Client: An arginine sits on a strand of my target, a bacterial thioesterase domain-containing protein, among hydrophobic side chains and lysine-bearing loops. What does this surface want from a nanobody?

The target sequence is: MDLRVYYEYTDFGGVVYHSNYLNFCERARSELFFQKGLSPHNNDEFFVVRSATIDWIKPAVFGDLLEVKTKLIEKKSASIVMYQEILRNDEVIFKATFKLAFLKNFKPAKIPLEIFEILE

The starting nanobody is: EVKLVESGGGLVQPGGSLRLSCAASGFTVDDYYMGWYRQTPGKQRDLVADIDNYGDTDYGDSVKGRFTISRDNTKNTVYLQMNSLKPEDTAVYYCARAEFTRRGFSNYWGQGTQVTVSS

Predicted complex (target, then binder):
Amino acid sequence: MDLRVYYEYTDFGGVVYHSNYLNFCERARSELFFQKGLSPHNNDEFFVVRSATIDWIKPAVFGDLLEVKTKLIEKKSASIVMYQEILRNDEVIFKATFKLAFLKNFKPAKIPLEIFEILE
Amino acid sequence: EVKLVESGGGLVQPGGSLRLSCAASGFTVDDYYMGWYRQTPGKQRDLVADIDNYGDTDYGDSVKGRFTISRDNTKNTVYLQMNSLKPEDTAVYYCARAEFTRRGFSNYWGQGTQVTVSS
Repeated sequence: MDLRVYYEYTDFGGVVYHSNYLNFCERARSELFFQKGLSPHNNDEFFVVRSATIDWIKPAVFGDLLEVKTKLIEKKSASIVMYQEILRNDEVIFKATFKLAFLKNFKPAKIPLEIFEILE
Repeated sequence: EVKLVESGGGLVQPGGSLRLSCAASGFTVDDYYMGWYRQTPGKQRDLVADIDNYGDTDYGDSVKGRFTISRDNTKNTVYLQMNSLKPEDTAVYYCARAEFTRRGFSNYWGQGTQVTVSS
């Protein structure tokens, strides 16, 4: 998933606030569903981030064109681990690992096989 | 009323073992992520282990291979078996039930039980 850095993501000097990298990662995860005409939530079924390990390597600035790469690296019955990198000019500037819980009616639920097909 | 009561803490020598218990009431442990966290003074509570409602487990890196989380649904109780204990395992250990809302994740905490690993 590609995205342009606009001022809405930045401080007054055009440097991306550290929290917006998490929003970019979430958009990339959601786009895996949207690009297939699907939604990342349905009938009280959805993912919640349970934990994250984050490395801010280099700052992004206003006008940068970023690429978010997303990989499913672990599958369990009710949870997944996703690894995401943000690149500028093919250089990794941010990386994170997210543990996500799959919920139905706000309780852990078994991830349907169809969802794994979307995420792989 | 949701209640979590930890027990089984105490003083143990390095290399020893302890088993912590978390007796739950007001809900069924097999409907939730249940976990153990630990805290030393002045630090955040760190994940030690958790178990989901399907029996899948996760562990903090420093305890992998030494600690085992389990549950007994008939007693509505979650356990932490701690083997090969080290002085750095000294902490207050908290049982937790994961709380999921539209706004994300938080924990409902027990009162904690002290584990001290010292000669």

Consultant: That arginine is R50, numbering sequentially along each chain rather than by an antibody scheme. All the structures and outcomes here are computed predictions about the interface, not measurements.

At the start, binder D50, D31 and D58 form salt bridges with target R50, K107 and K99, respectively. Binder Y33 in CDR1, with F100 and F105 in CDR3, covers the strand surface around target R50, A101 and L103. Much of CDR2 meets the target loops around S77 and P108. Each trial is compared with the reference, the best design so far.

Client: What does Y54L+F100I+F105Y do?

Consultant: It is predicted to weaken binding. In CDR2, Y54 lies against target S77, A78, A109 and K110 and hydrogen-bonds to the K110 backbone. Leucine loses that bond and touches only S77 and K110. Binder I100 keeps target L103 but gives up A101, while Y105 still rests on target R50. The smaller side chains probably cover the site less well, though their effects cannot be separated.

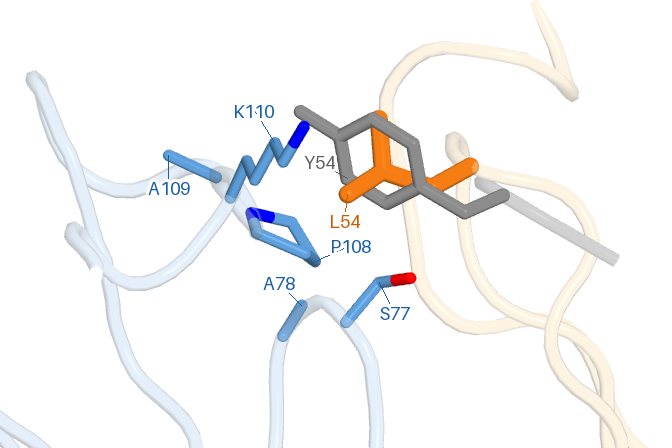
Y54L beside target S77, A78 and K110, with the old side chain gray, the new one orange and target residues blue. Here and below, any dashes link polar atoms that lie close in one sampled model; a bond that most other predictions lack is treated as absent in the text.

Client: And Y33D+D56K?

Consultant: Predicted binding is far weaker. Binder Y33 ordinarily contacts target R50, A101 and P108 and bonds to the A78 backbone, while binder D56 hydrogen-bonds to target S77 beside K76. The variant cannot be placed reliably. Losing a ring and bringing a positive charge near a target lysine are both plausible causes.

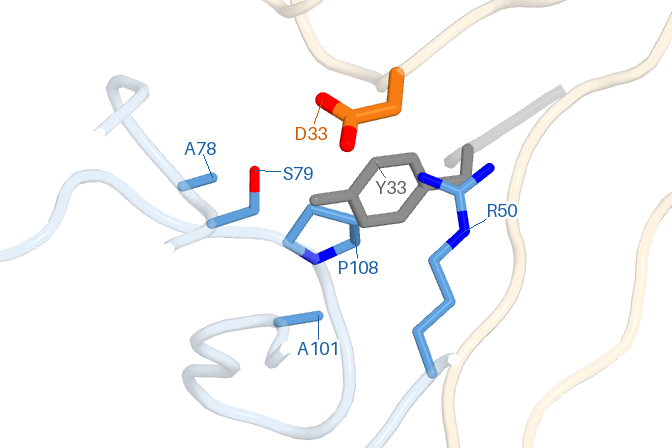
Y33D with target R50, A78, A101 and P108.

Client: How does N53Y+R102H+F105M fare?

Consultant: This set is predicted to weaken binding greatly. In the reference, binder N53 bonds to the backbone of target P108, binder R102 leans on target F106, and binder F105 lies against target R50. With CDR2 and CDR3 changed together and no dependable model of the complex, no single substitution can take the blame.

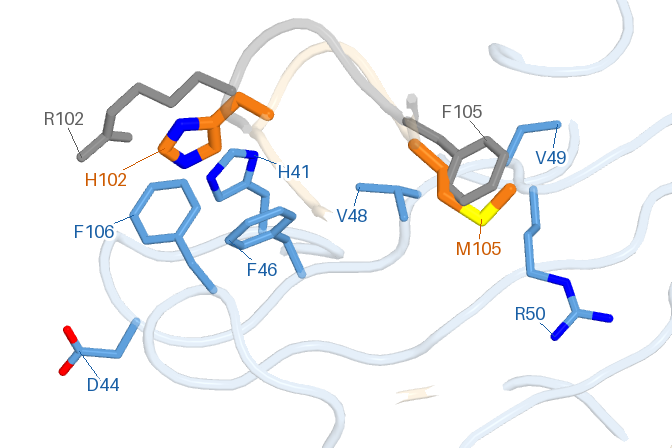
R102H and F105M with target F46, V48, R50 and F106.

Client: What about D50G alone?

Consultant: Predicted binding is weaker. Glycine removes the CDR2 carboxylate that pairs with target R50. The resulting arrangement is uncertain, but since nothing else is substituted, it is reasonable to infer that the salt bridge helps. Glycine's flexibility could add to the cost.

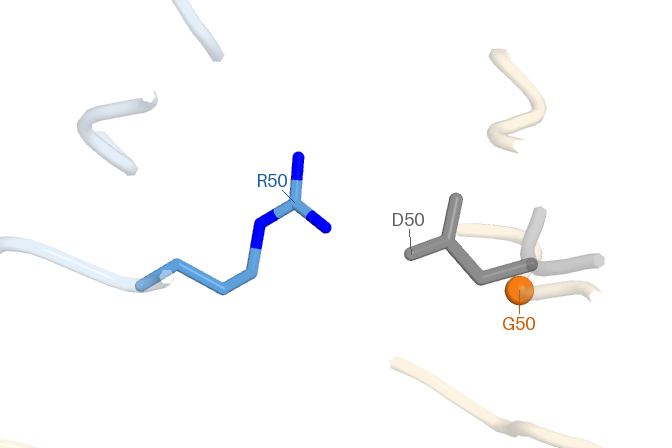
D50G beside target R50.

Client: What happens with D31W+D58E?

Consultant: The pair is predicted to weaken binding. Tryptophan in CDR1 cannot replace the salt bridge from binder D31 to target K107. Glutamate keeps the charge that binder D58 offers target K99, but changes its reach. The new contacts are too uncertain to show which matters more.

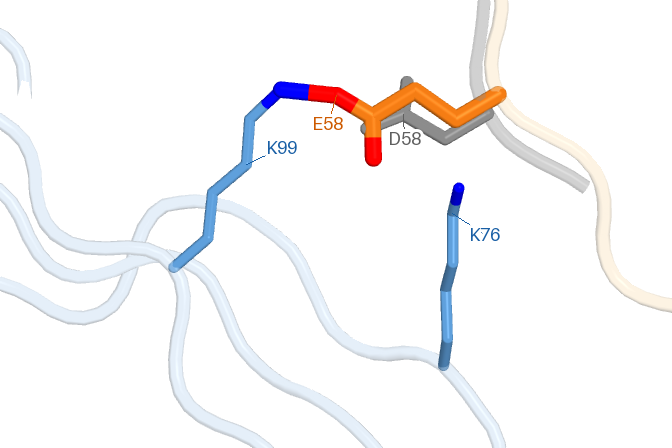
D58E with target K76 and K99.

Client: And Y33W?

Consultant: Predicted binding is about the same, so the starting design remains the reference. Tryptophan keeps tyrosine's contacts with target R50, A101 and P108 and adds S79, but loses the hydrogen bond to the A78 backbone. Broader coverage may offset the missing bond.

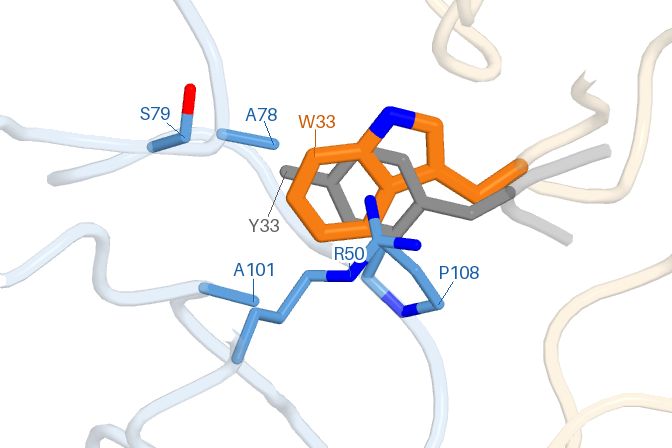
Y33W among target R50, A78, S79, A101 and P108.

Client: What does Y32S+G104M give?

Consultant: Stronger predicted binding, and it becomes the reference. In CDR1, Y32 only grazes target K107 and P108, and serine grazes just P108. In CDR3, position 104 has marginal contact with target V48 as either glycine or methionine. These contacts do not explain the gain.

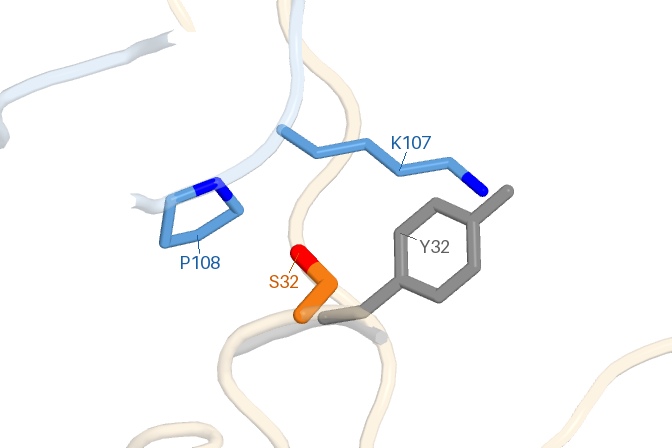
Y32S near target K107 and P108.

Client: How about D50Q+D58Y+F105K?

Consultant: Predicted binding becomes much weaker. The binder loses the acids that pair with target R50 and K99, and a lysine replaces the ring lying against R50. No trustworthy arrangement emerges, but a shift toward positive charge probably suits this basic surface poorly.

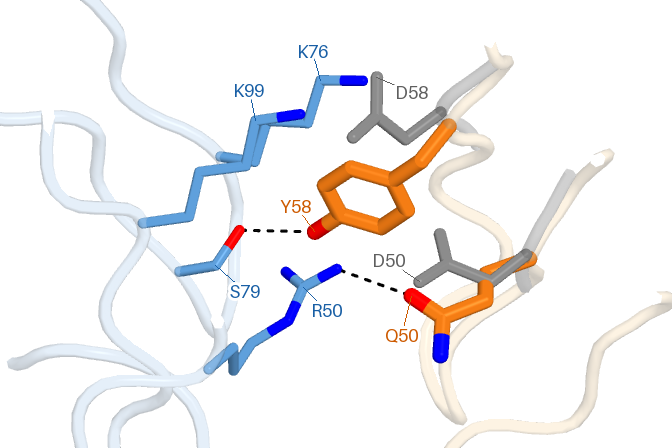
D58Y and D50Q with target R50, K76, S79 and K99.

Client: What does F105W do by itself?

Consultant: It is predicted to weaken binding. Phenylalanine contacts target R50, whereas tryptophan also reaches V48 and A101 and hydrogen-bonds to the V49 backbone. Other contacts appear too, including a bridge from binder D50 to target K99. However, binder Y33 loses its bond to target A78, and binder F100 trades target A101 and P108 for F106. The larger ring may cost its neighbours more than it gains.

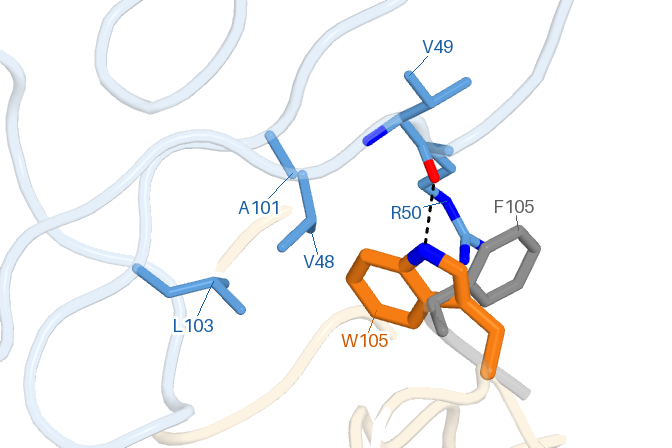
F105W with target V48, V49, R50 and A101.

Client: And D50E+N53P+F105W?

Consultant: Together they are predicted to strengthen binding, and all three enter the reference. Binder E50 bridges to both target R50 and K99, where the reference's aspartate reaches only R50. Binder P53 rests against target P108, replacing asparagine's backbone hydrogen bond. W105 again spans target V48, R50 and A101 and bonds to V49. Meanwhile, binder Y33 loses target R50 and its A78 bond, and binder F100 exchanges target A101 for F106.

Since F105W alone is unfavorable, the CDR2 pair makes the difference, perhaps by helping the interface accommodate tryptophan. Neither member of that pair is isolated.

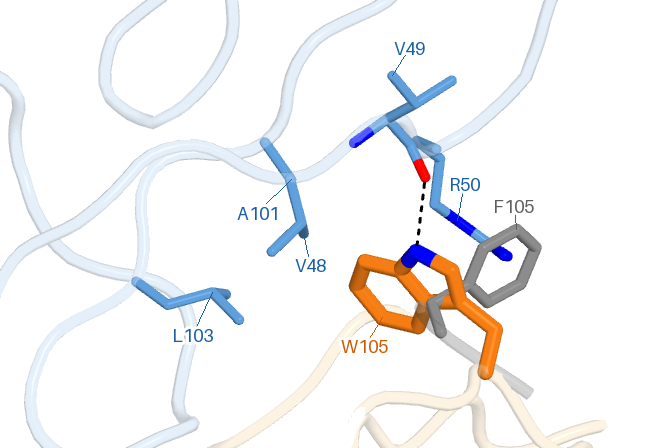
F105W, from the combined substitutions, with target V48, V49, R50 and A101.

Client: From there, what does Y33W+W105Y do?

Consultant: Predicted binding is weaker. Binder W33 adds target R50, A78 and S79 to tyrosine's A101 and P108. Binder Y105 touches and hydrogen-bonds to target R50, but lacks tryptophan's contacts with V48, A101 and the V49 backbone. That lost hold on the strands may outweigh the additions, although contacts shift elsewhere too.

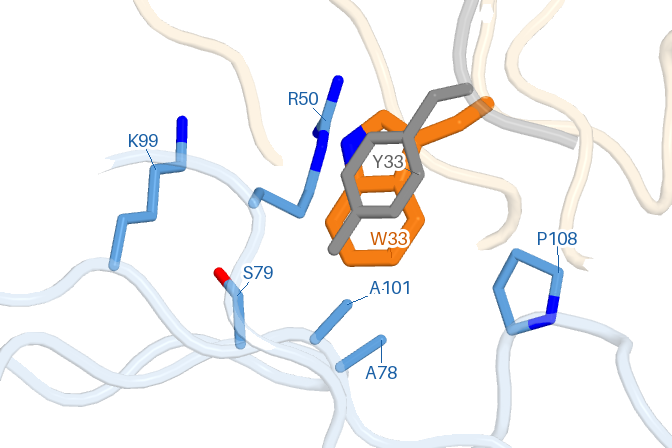
Y33W with target R50, A78, S79, A101 and P108.

Client: What about S32G+W105R?

Consultant: This pair is predicted to weaken binding sharply. Binder position 32 only brushes target P108 either way. Arginine at 105 gives up tryptophan's strand contacts and puts a positive charge close to target R50, while binder E50 loses its bridge to target K99. Repulsion and lost packing are the likeliest explanation, though glycine could also loosen CDR1.

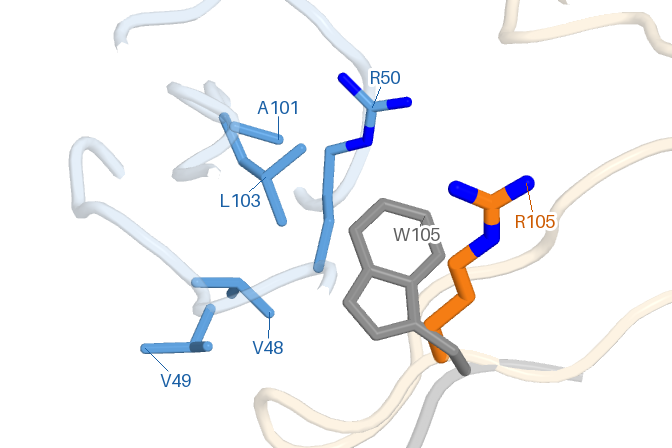
W105R beside target V48, V49, R50 and A101.

Client: How does Y33W alone fare on this reference?

Consultant: It leaves predicted binding essentially unchanged and is not carried forward. Tryptophan retains target A101 and P108 and adds R50, A78 and L103, so touching more residues is not automatically a benefit. This also points to W105Y as the liability in Y33W+W105Y.

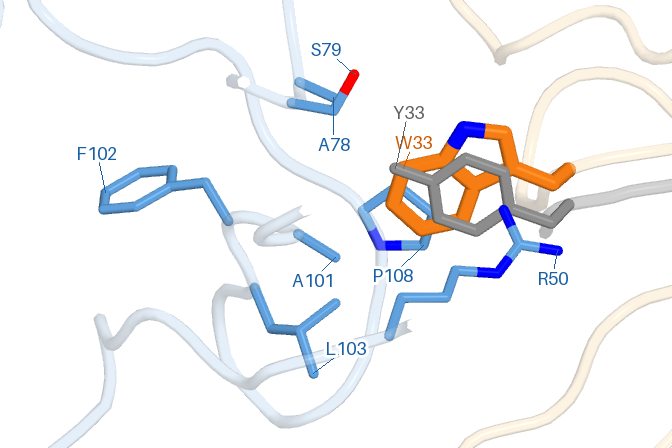
Y33W among target R50, A78, A101, L103 and P108.

Client: And Y33V+D52M+P53W?

Consultant: Weaker binding is predicted. Valine loses tyrosine's contacts with target A101 and P108 and scarcely reaches R50. Binder M52 meets target S79 and A101, where aspartate only skims A78, and binder W53 extends from target P108 to A101 and L103. Binder D56 gains backbone bonds, but the D31 bridge to target K107 and the Y54 bond to target K110 disappear. Added bulk in CDR2 seems to shift the interface without making up for these losses.

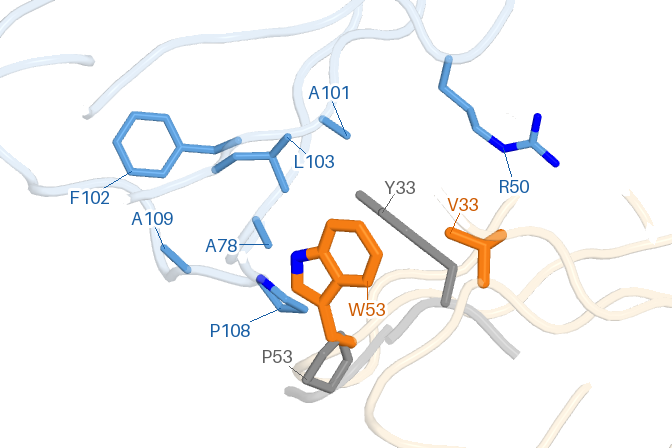
P53W and Y33V with target R50, A101, L103 and P108.

Client: What comes of Y54V+D56I+N107S?

Consultant: Predicted binding is far weaker. Valine and isoleucine have no side-chain groups to reproduce the hydrogen bonds from binder Y54 to target K110 and from binder D56 to target S77. Binder N107, in CDR3, has only a glancing contact with target R50 beforehand. I suspect the CDR2 substitutions, but there is no reliable structure to confirm that.

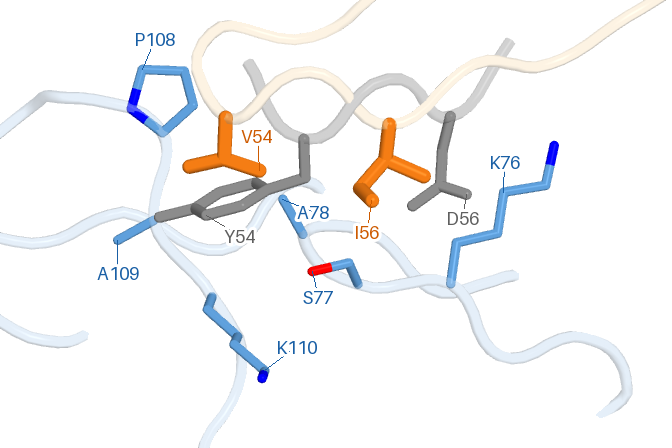
Y54V and D56I with target K76, S77, A78, A109 and K110.

Client: What does D58Y do alone?

Consultant: It is predicted to weaken binding. Tyrosine lies against target K76 and K99 and hydrogen-bonds to S79, but the salt bridge to K99 is gone. Beside these lysines, a negative charge appears to be worth more than a ring's extra surface.

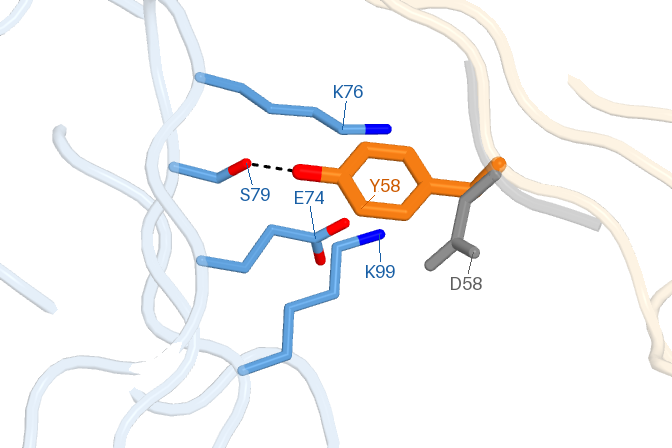
D58Y with target E74, K76, S79 and K99.

Client: And Y33T?

Consultant: Predicted binding weakens. Tyrosine sits against target A101 and P108, whereas threonine hardly reaches P108. As tryptophan is tolerated here, and the sets containing aspartate or valine fare poorly, the position seems to need a large ring to span the gap.

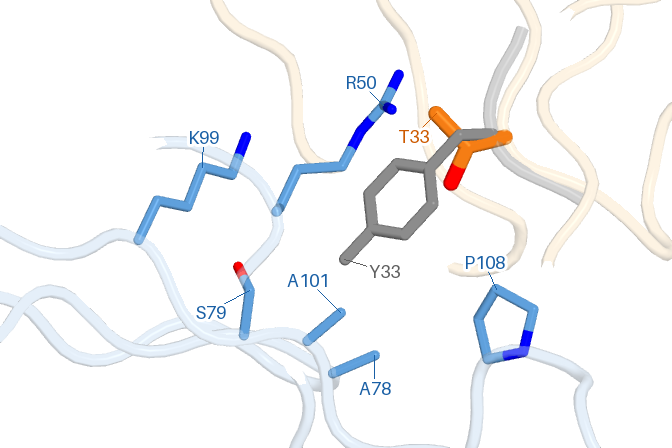
Y33T with target R50, A101 and P108.

Client: What about M104G?

Consultant: Restoring glycine is predicted to strengthen binding, and this becomes the reference. Neither residue keeps a steady contact with the target, but binder Y37, in the framework, gains a hydrogen bond to target R50. The effect is probably indirect, perhaps through the way CDR3 settles. It also hints that Y32S supplies the gain in Y32S+G104M, although the surrounding sequence differs.

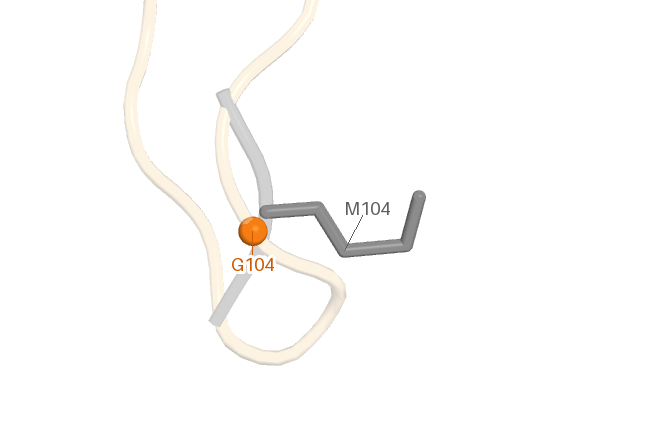
M104G, with no target residue close enough to be drawn.

Client: Which design is best overall?

Consultant: The current reference, which carries Y32S+D50E+N53P+F105W and has far stronger predicted binding than the start. Its interface is modelled with confidence, though it leaves binder R97 near the like charge of target K107.

Its sequence is: EVKLVESGGGLVQPGGSLRLSCAASGFTVDDSYMGWYRQTPGKQRDLVAEIDPYGDTDYGDSVKGRFTISRDNTKNTVYLQMNSLKPEDTAVYYCARAEFTRRGWSNYWGQGTQVTVSS

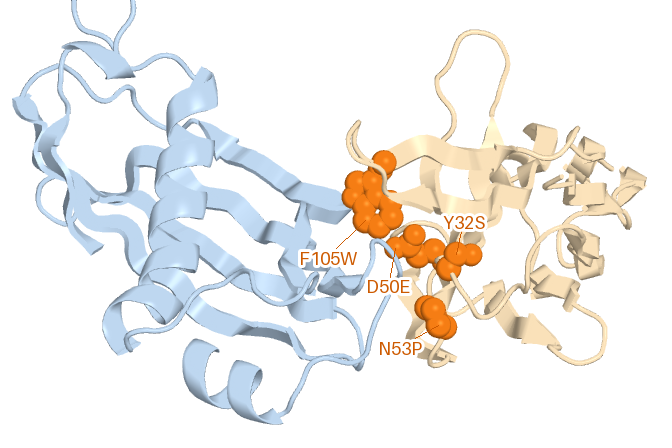
The whole final complex, with the target pale blue, the binder pale orange and the side chains that differ from the start as orange spheres.

Client: So what does this target want from a binder?

Consultant: The predictions favor acids facing its basic residues: binder E50 for target R50 and K99, and binder D58 for target K76 and K99. Binder D31 pairs with target K107, though its contribution is not isolated.

Across the strands they favor aromatic rings. Binder position 33 takes tyrosine or tryptophan against target A101 and P108, and binder F100 covers target F46, V48, L103 and F106. Binder W105 fits beside target R50 and bonds to the V49 backbone, but is favored over phenylalanine only in the design that also has E50 and P53. Along the target loops, the favored designs keep binder Y54 and D56 for hydrogen bonding, on evidence from combined substitutions. At the margins, they have serine at binder position 32 and glycine at 104.

The predictions argue against removing the acids at binder positions 50 and 58, shrinking the ring at 33, stripping the polar groups from 54 and 56, or placing a positive charge beside target R50. Extra bulk also calls for caution wherever its new contacts displace those of its neighbours.